Tuning a nanobody against a Streptomyces MerR-type protein

The target is an HTH merR-type domain-containing protein from Streptomyces.

Target sequence: MARPGDRDLAHGREDADGNIWFTVAQAAAFTGRDRQTIYSWERRGHLDRNQAREDEHGRRIYSQQQIAAAERKARHNAAEAQRVAA

Starting nanobody, numbered sequentially rather than by an antibody scheme: QVQLQESGGGLVQPGGSLRLSCAASGFTFSSYLMSWVRQAPGKGLEVVSDIYVNPRYIYYADSVRGRFTISRDNAKNTLYLQMNSLKPEDTAVYYCAKYVTTPDGGSGMYRGPGTQVTVSS

Structure prediction before any mutation:
Amino acid sequence: MARPGDRDLAHGREDADGNIWFTVAQAAAFTGRDRQTIYSWERRGHLDRNQAREDEHGRRIYSQQQIAAAERKARHNAAEAQRVAA
Amino acid sequence: QVQLQESGGGLVQPGGSLRLSCAASGFTFSSYLMSWVRQAPGKGLEVVSDIYVNPRYIYYADSVRGRFTISRDNAKNTLYLQMNSLKPEDTAVYYCAKYVTTPDGGSGMYRGPGTQVTVSS
Repeated sequence: MARPGDRDLAHGREDADGNIWFTVAQAAAFTGRDRQTIYSWERRGHLDRNQAREDEHGRRIYSQQQIAAAERKARHNAAEAQRVAA
Repeated sequence: QVQLQESGGGLVQPGGSLRLSCAASGFTFSSYLMSWVRQAPGKGLEVVSDIYVNPRYIYYADSVRGRFTISRDNAKNTLYLQMNSLKPEDTAVYYCAKYVTTPDGGSGMYRGPGTQVTVSS
């Protein structure tokens, strides 16, 4: 028996109109990042908290499009990650 | 240690096709968004396509939409780019990329050495 895992989190939640919504934890799983990364996107202005909606538990949610756009903004001009020394 | 190795590039005529592959190791491939990026001579990096952890979600740059297809095989830890209807402006080094968050909260990128694609008569 599997617990709800990272893969389940990556799918988000569909509304009646077919749009996909993500809590912060779900957005992290969707992008392969962590919650602190999503918070960083909010602080840097890549993800606008004022445009978030709320789920039935009061958690902020973002659309798939909002998360994908924020991810692309965040990596604009990304520096090459330093290779682990051989 | 993250390792990414691109292959499948070459010289093709306009209108031709190529299939790029990227072998990945050193991380749980299936848990990460993966990207193809390219660098044309004298230019910066351009994101060509992304495929998300949920692979039904895919991004294409406008310049390649309808001509290129990204896919992943999580069992083989391999990312693919099928490139059809190639144009001279697609000439570039193509890189497989994995993005990370740096300790300062910014973004970093792991990539392989790249594979050259040249589209010329």

All structures and binding outcomes here are computer predictions, and none has been measured.

1. What do Tyr99→Phe, Thr101→Asp and Ser107→Leu do to the nanobody's CDR3 loop? Tyr99 rests on target Arg75 and Ala78, Thr101 hydrogen-bonds to target Arg33 and Thr37, and Ser107 meets target Ala74, Arg75 and Ala79. Prediction: the mutant ranks higher and becomes the parent sequence. The pose shifts, and Asp101 forms a salt bridge with Arg33 and hydrogen bonds to Thr37 and the backbone of target Asp34, despite that residue's like charge. Leu107 lies against Arg33, Ala74 and Arg75, while Phe99 adds a backbone hydrogen bond to Arg33. Charge pairing and nonpolar packing may both help.

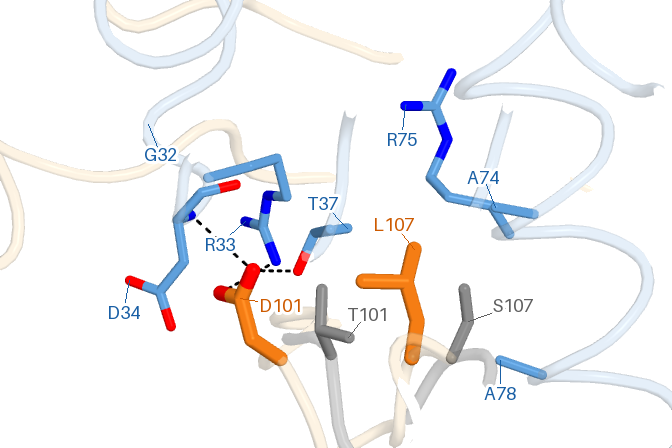
Ser107→Leu and Thr101→Asp, with old side chains gray, new ones orange, and target residues including Arg33, Asp34 and Arg75 blue. The close-ups each come from a single predicted structure, whose polar contacts are dashed; the text counts only contacts that most of the models share.

2. How does Val100→Ala fare with the reversion Asp101→Thr? Val100 only grazes target Arg33, whereas Asp101 pairs with its charge. Prediction: this is a far poorer predicted binder. No reliable pose emerges, and the missing negative charge is a plausible cause, though the alanine may contribute.

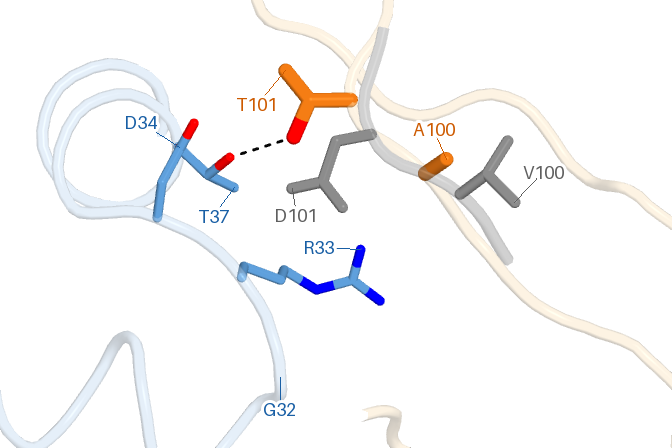
Asp101→Thr and Val100→Ala beside target Gly32, Arg33, Asp34 and Thr37.

3. What follows from Tyr52→Arg, Tyr59→Lys and Gly108→Ser? In CDR2, Tyr52 leans on target Phe30 and Tyr59 on target Arg72, while Gly108 in CDR3 has no stable partner. Prediction: the calculation strongly disfavors the mutant. It cannot be placed with confidence, perhaps because aromatic packing gives way to positive charges facing an arginine-rich surface.

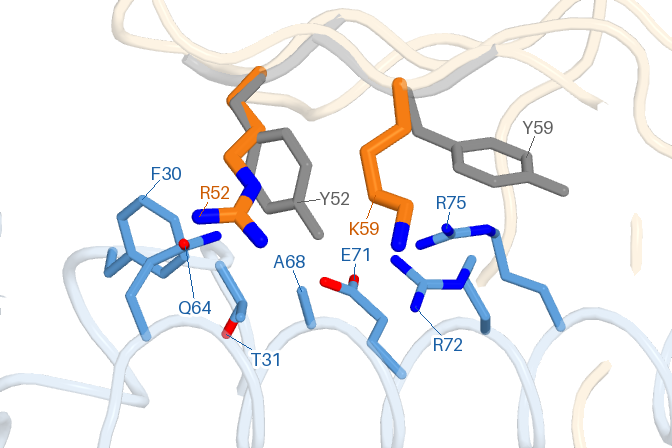
Tyr52→Arg and Tyr59→Lys, overlaid on the parent's pose near target Phe30, Glu71 and Arg72.

4. Where do Ser31→Asp, Pro103→Gly and Leu107→Ile lead? Of the old residues, only Leu107 consistently touches the target, at Arg33, Ala74 and Arg75. Prediction: the mutant ranks far lower. Ile107 sits against target Arg33, Thr37 and Ala78, and binder Asp104 loses its backbone hydrogen bond to target Arg44. A flexible glycine and a differently branched side chain may together unsettle CDR3.

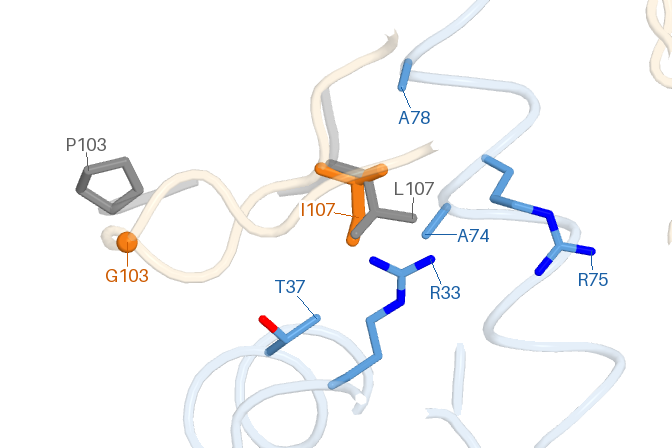
Leu107→Ile and Pro103→Gly with target Arg33, Thr37, Ala74, Arg75 and Ala78.

5. What is the effect of Arg56→Ile and Gly108→Thr? Neither old residue holds a lasting contact with the target. Prediction: the pair is favored, and both changes enter the parent sequence. Thr108 brushes target Ala78 and Gln82, while Ile56 still has no partner. Nearby, binder Tyr52 gains packing against target Thr31 and Glu71, and binder Pro55 against target Phe30, so the benefit may be indirect.

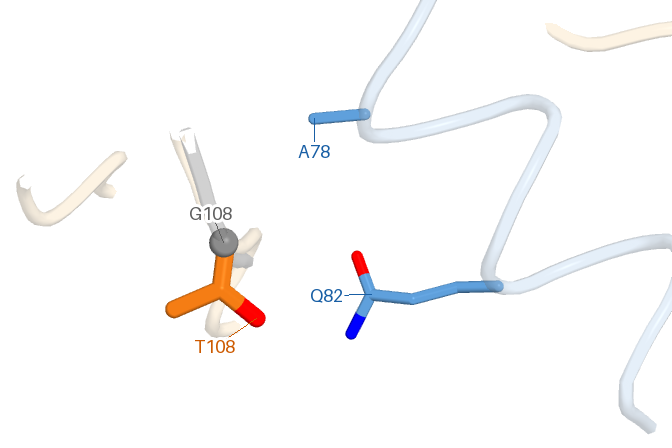
Gly108→Thr next to target Ala78 and Gln82.

6. How do Phe99→Asp and Met109→Ser compare with the parent sequence? Phe99 covers target Arg75 and Ala78, and Met109 lies on target Ala79 and Gln82. Prediction: they make a much poorer predicted binder. No dependable pose is found. Although aspartate could pair with an arginine, this stretch of the target probably needs larger, nonpolar partners.

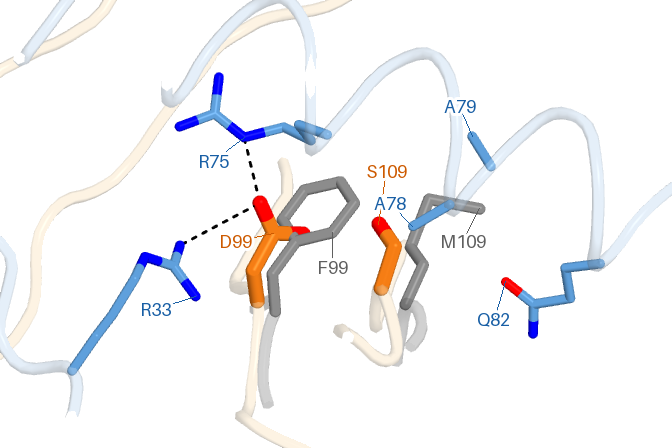
Phe99→Asp and Met109→Ser near target Arg75, Ala78, Ala79 and Gln82.

7. What about Ser35→Glu, Asp50→Tyr and Phe99→Leu? All surround target Arg75: Ser35 skims it, Asp50 forms a salt bridge with it, and Phe99 presses against it. Prediction: this set ranks far lower. Glu35 takes over the salt bridge, Tyr50 hydrogen-bonds to the backbone of target Ala68, and Leu99 no longer reaches target Ala78. Binder Leu107 also leaves Arg75, suggesting that the relocated charge cannot make up for the disturbed packing.

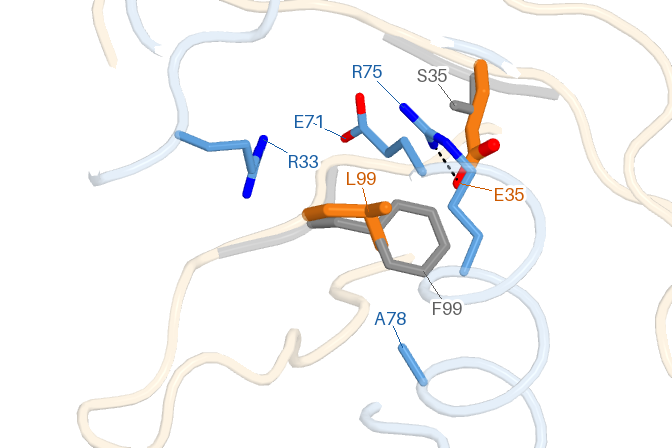
Phe99→Leu and Ser35→Glu among target Arg33, Glu71, Arg75 and Ala78.

8. How does CDR2 respond to Pro55→Gly and Ile58→Lys? Pro55 touches target Phe22 and Phe30, and Ile58 has no regular partner. Prediction: the mutant is a better predicted binder and becomes the parent sequence. Neither new residue engages the target steadily, but in CDR1, Tyr32 settles on target Gly32, and Leu33 gains a main-chain hydrogen bond with target Thr31 and packing against target Glu71. A more flexible CDR2 may let its neighbor seat more closely, although binder Tyr52 gives up Glu71.

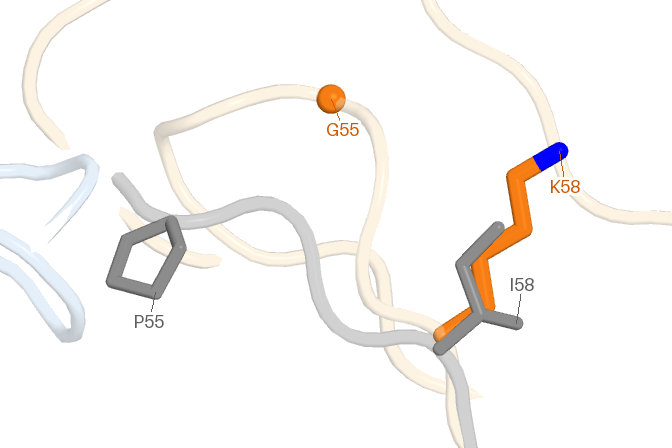
Pro55→Gly and Ile58→Lys, with the old binder overlaid on the new pose and no target residue close enough to draw.

9. What happens with Ser30→Met and Leu107→Glu? Ser30 lacks a stable contact, while Leu107 nestles among target Arg33, Ala74 and Arg75. Prediction: the changes are heavily disfavored. Met30 reaches target Arg7, and Glu107 forms a salt bridge with Arg33 but also approaches target Glu71. That repulsion, along with lost CDR1 contacts at target Thr31 and Gly32, may outweigh the gains.

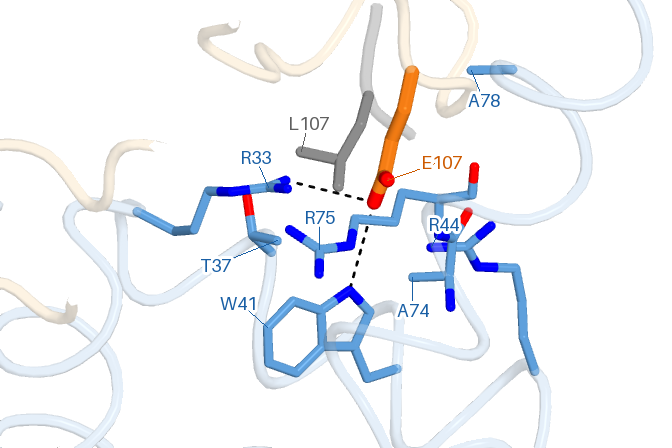
Leu107→Glu amid target residues including Arg33, Ala74 and Arg75.

10. How do Ser31→Leu, Tyr57→Gln and Asp101→Tyr perform together? Ser31 grazes target Gly32, Tyr57 spans target Phe30, Gln64 and Ala68, and Asp101 bonds to target Arg33, Asp34 and Thr37. Prediction: the mutant falls far below the parent sequence. Its pose is uncertain, plausibly because it gives up both an aromatic contact and a charged anchor.

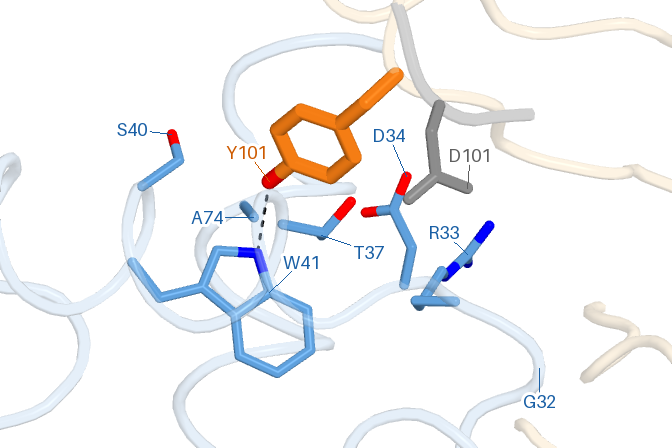
Asp101→Tyr with target residues including Arg33, Asp34 and Thr37.

11. What comes of Ser31→Asn and Leu107→Ile? Ser31 lightly touches target Gly32, and Leu107 fits against target Arg33, Ala74 and Arg75. Prediction: the mutant ranks lower. The new residues keep the same partners, so the contacts do not explain the drop.

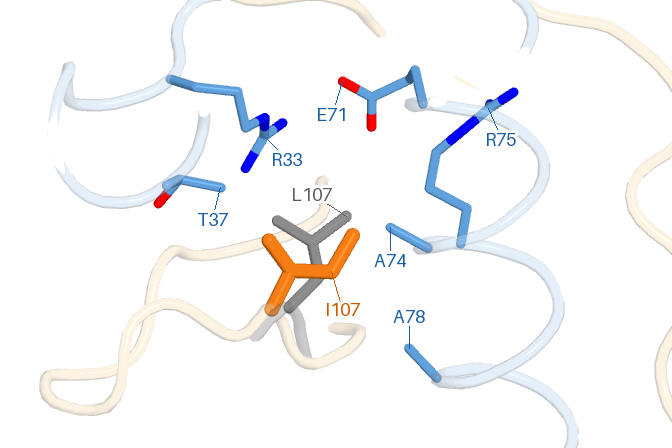
Leu107→Ile facing target residues including Arg33, Ala74 and Arg75.

12. Where do Ile56→Phe, Thr102→Leu and Leu107→Asn leave the design? Ile56 skims target His11, Thr102 has no steady partner, and Leu107 fills its site by target Arg33, Ala74 and Arg75. Prediction: the result is a far poorer predicted binder. Phe56 and Leu102 add no contacts, Asn107 only brushes the site, and CDR1 loses contacts at target Thr31 and Gly32. A polar amide probably substitutes badly for leucine's nonpolar surface.

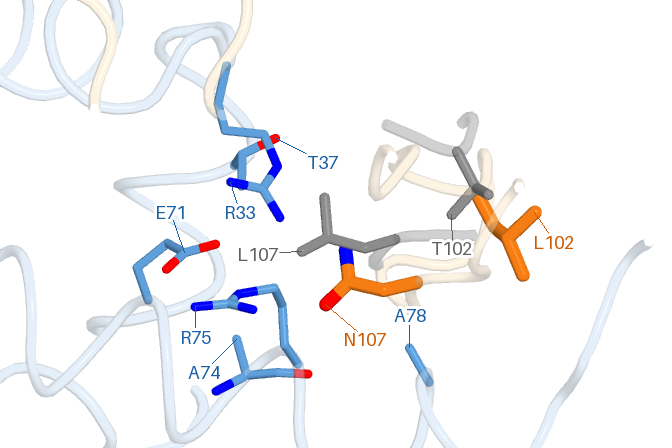
Leu107→Asn and Thr102→Leu with target Arg33, Thr37, Ala74 and Arg75.

13. What do Ser35→Asp and Asn54→Leu bring? Ser35 sits at the edge of target Arg75, and Asn54 rests on target His11 and Phe30. Prediction: the calculation strongly disfavors them. Asp35 gains a salt bridge to Arg75, while Leu54 trades Phe30 for target Ala10, which binder Val53 lets go. CDR1 again loses contacts, so a poorer fit around Phe30 may outweigh the added charge pair.

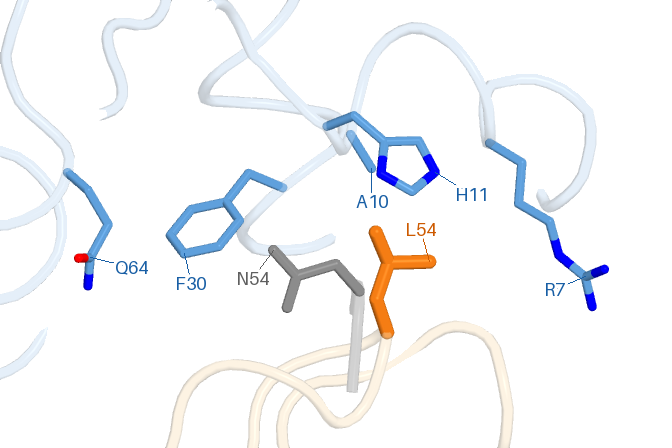
Asn54→Leu near target Ala10, His11 and Phe30.

14. How do Tyr52→Trp and Thr108→Tyr fare? Tyr52 lies across target Phe30, Thr31 and Ala68, and Thr108 just reaches target Ala78. Prediction: the mutant ranks much lower. Trp52 adds target Glu71 and Tyr108 meets target Gln82, but binder Tyr32 leaves target Gly32 and binder Leu33 loses its hydrogen bond to Thr31. The larger rings may nudge CDR1 out of place.

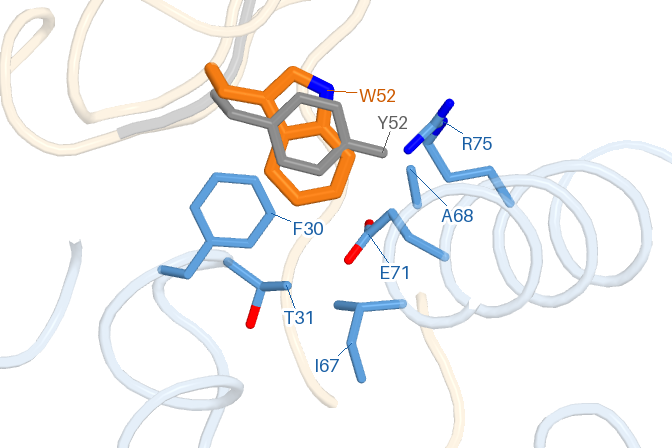
Tyr52→Trp beside target Phe30, Thr31, Ala68 and Glu71.

15. What results from Tyr52→His and Asp101→Lys? Tyr52 covers the patch around target Phe30, and Asp101 pairs with target Arg33. Prediction: this is a much poorer predicted binder. It has no trustworthy pose. Lysine would probably repel Arg33, even with target Asp34 nearby, and histidine offers less packing surface.

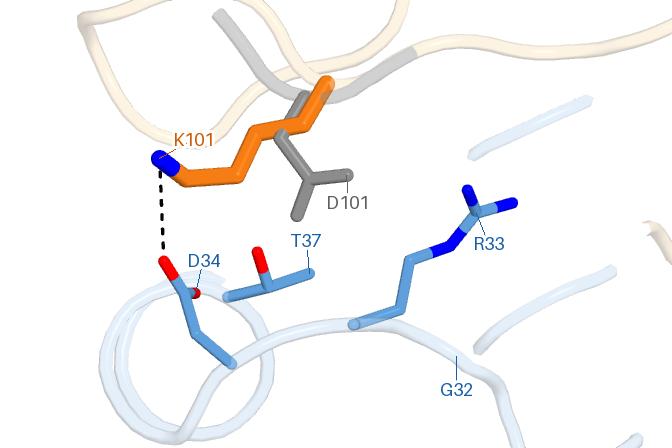
Asp101→Lys next to target Gly32, Arg33, Asp34 and Thr37.

16. What is the outcome of Ser31→Asp and Tyr59→Asp? Ser31 grazes target Gly32, and Tyr59 leans on target Arg72. Prediction: the mutant ranks about level, and the parent sequence is kept. Asp31 remains peripheral, while Asp59 stays against Arg72 and adds a salt bridge. Charge pairing may roughly replace what the ring supplies.

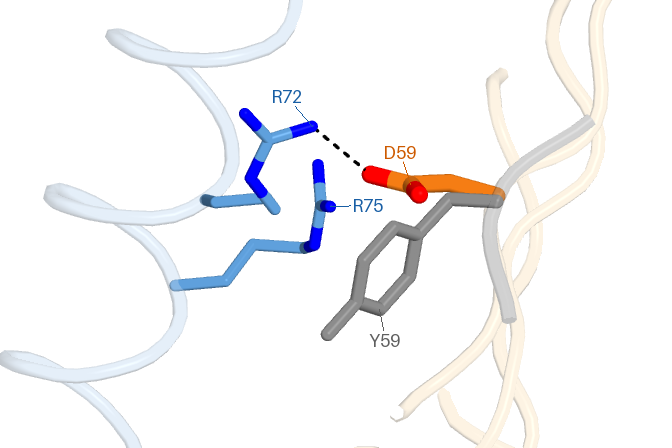
Tyr59→Asp with target Arg72 and Arg75.

17. How does Ser31→Asp combine with Leu107→Phe? Ser31 is at the fringe by target Gly32, and Leu107 contacts target Arg33, Ala74 and Arg75. Prediction: the combination is strongly disfavored. Phe107 keeps those partners and adds target Trp41, but binder Gly105 loses its backbone hydrogen bond to target Ser40. Since mutant 16 tolerates Asp31, the likelier cause is the bulky ring displacing CDR3.

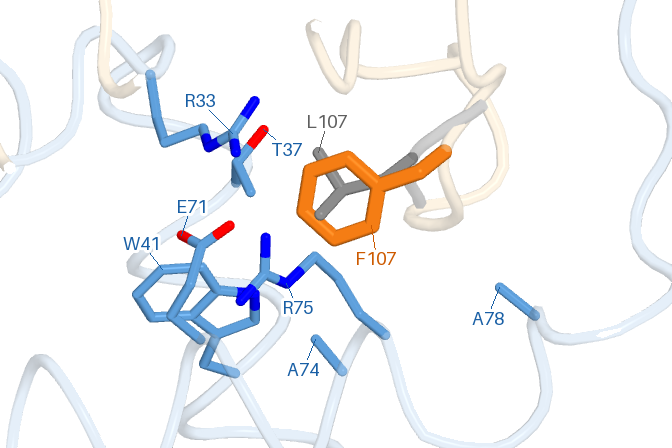
Leu107→Phe among target Arg33, Trp41, Ala74 and Arg75.

The best design is mutant 8, which has a confidently modelled interface and is a far better predicted binder than the starting nanobody. It carries Pro55→Gly, Arg56→Ile, Ile58→Lys, Tyr99→Phe, Thr101→Asp, Ser107→Leu and Gly108→Thr.

Final sequence: QVQLQESGGGLVQPGGSLRLSCAASGFTFSSYLMSWVRQAPGKGLEVVSDIYVNGIYKYYADSVRGRFTISRDNAKNTLYLQMNSLKPEDTAVYYCAKFVDTPDGGLTMYRGPGTQVTVSS

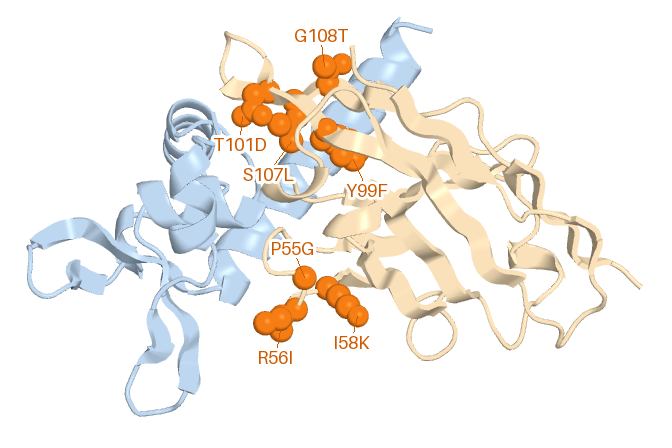
The final complex, with the target pale blue, the binder pale orange and side chains that differ from the start as orange spheres.

What does this target want from a binder? Every mutant combines changes, so individual preferences are inferences. In CDR3, the predictions favor aspartate at 101 to pair with target Arg33, phenylalanine at 99 to cover target Arg75 and Ala78, and leucine at 107 against target Arg33, Ala74 and Arg75. That last site appears sensitive to shape as well as polarity, since mutants carrying isoleucine, phenylalanine, asparagine or glutamate there all rank lower.

In CDR2, the predictions favor keeping Asp50 opposite target Arg75, with Tyr52, Val53, Asn54 and Tyr57 gathered around target Phe30. Binder position 59 seems to accept either tyrosine or aspartate against target Arg72. Positions with little direct contact, such as 55, 56, 58 and 108, may help by adjusting how the loops sit.

The predictions disfavor mutants that place positive charges against the target's arginines or strip the nonpolar side chains from 99 and 109. They also disfavor extra bulk or salt bridges that come at the cost of backbone hydrogen bonds, especially the one between binder Leu33 and target Thr31.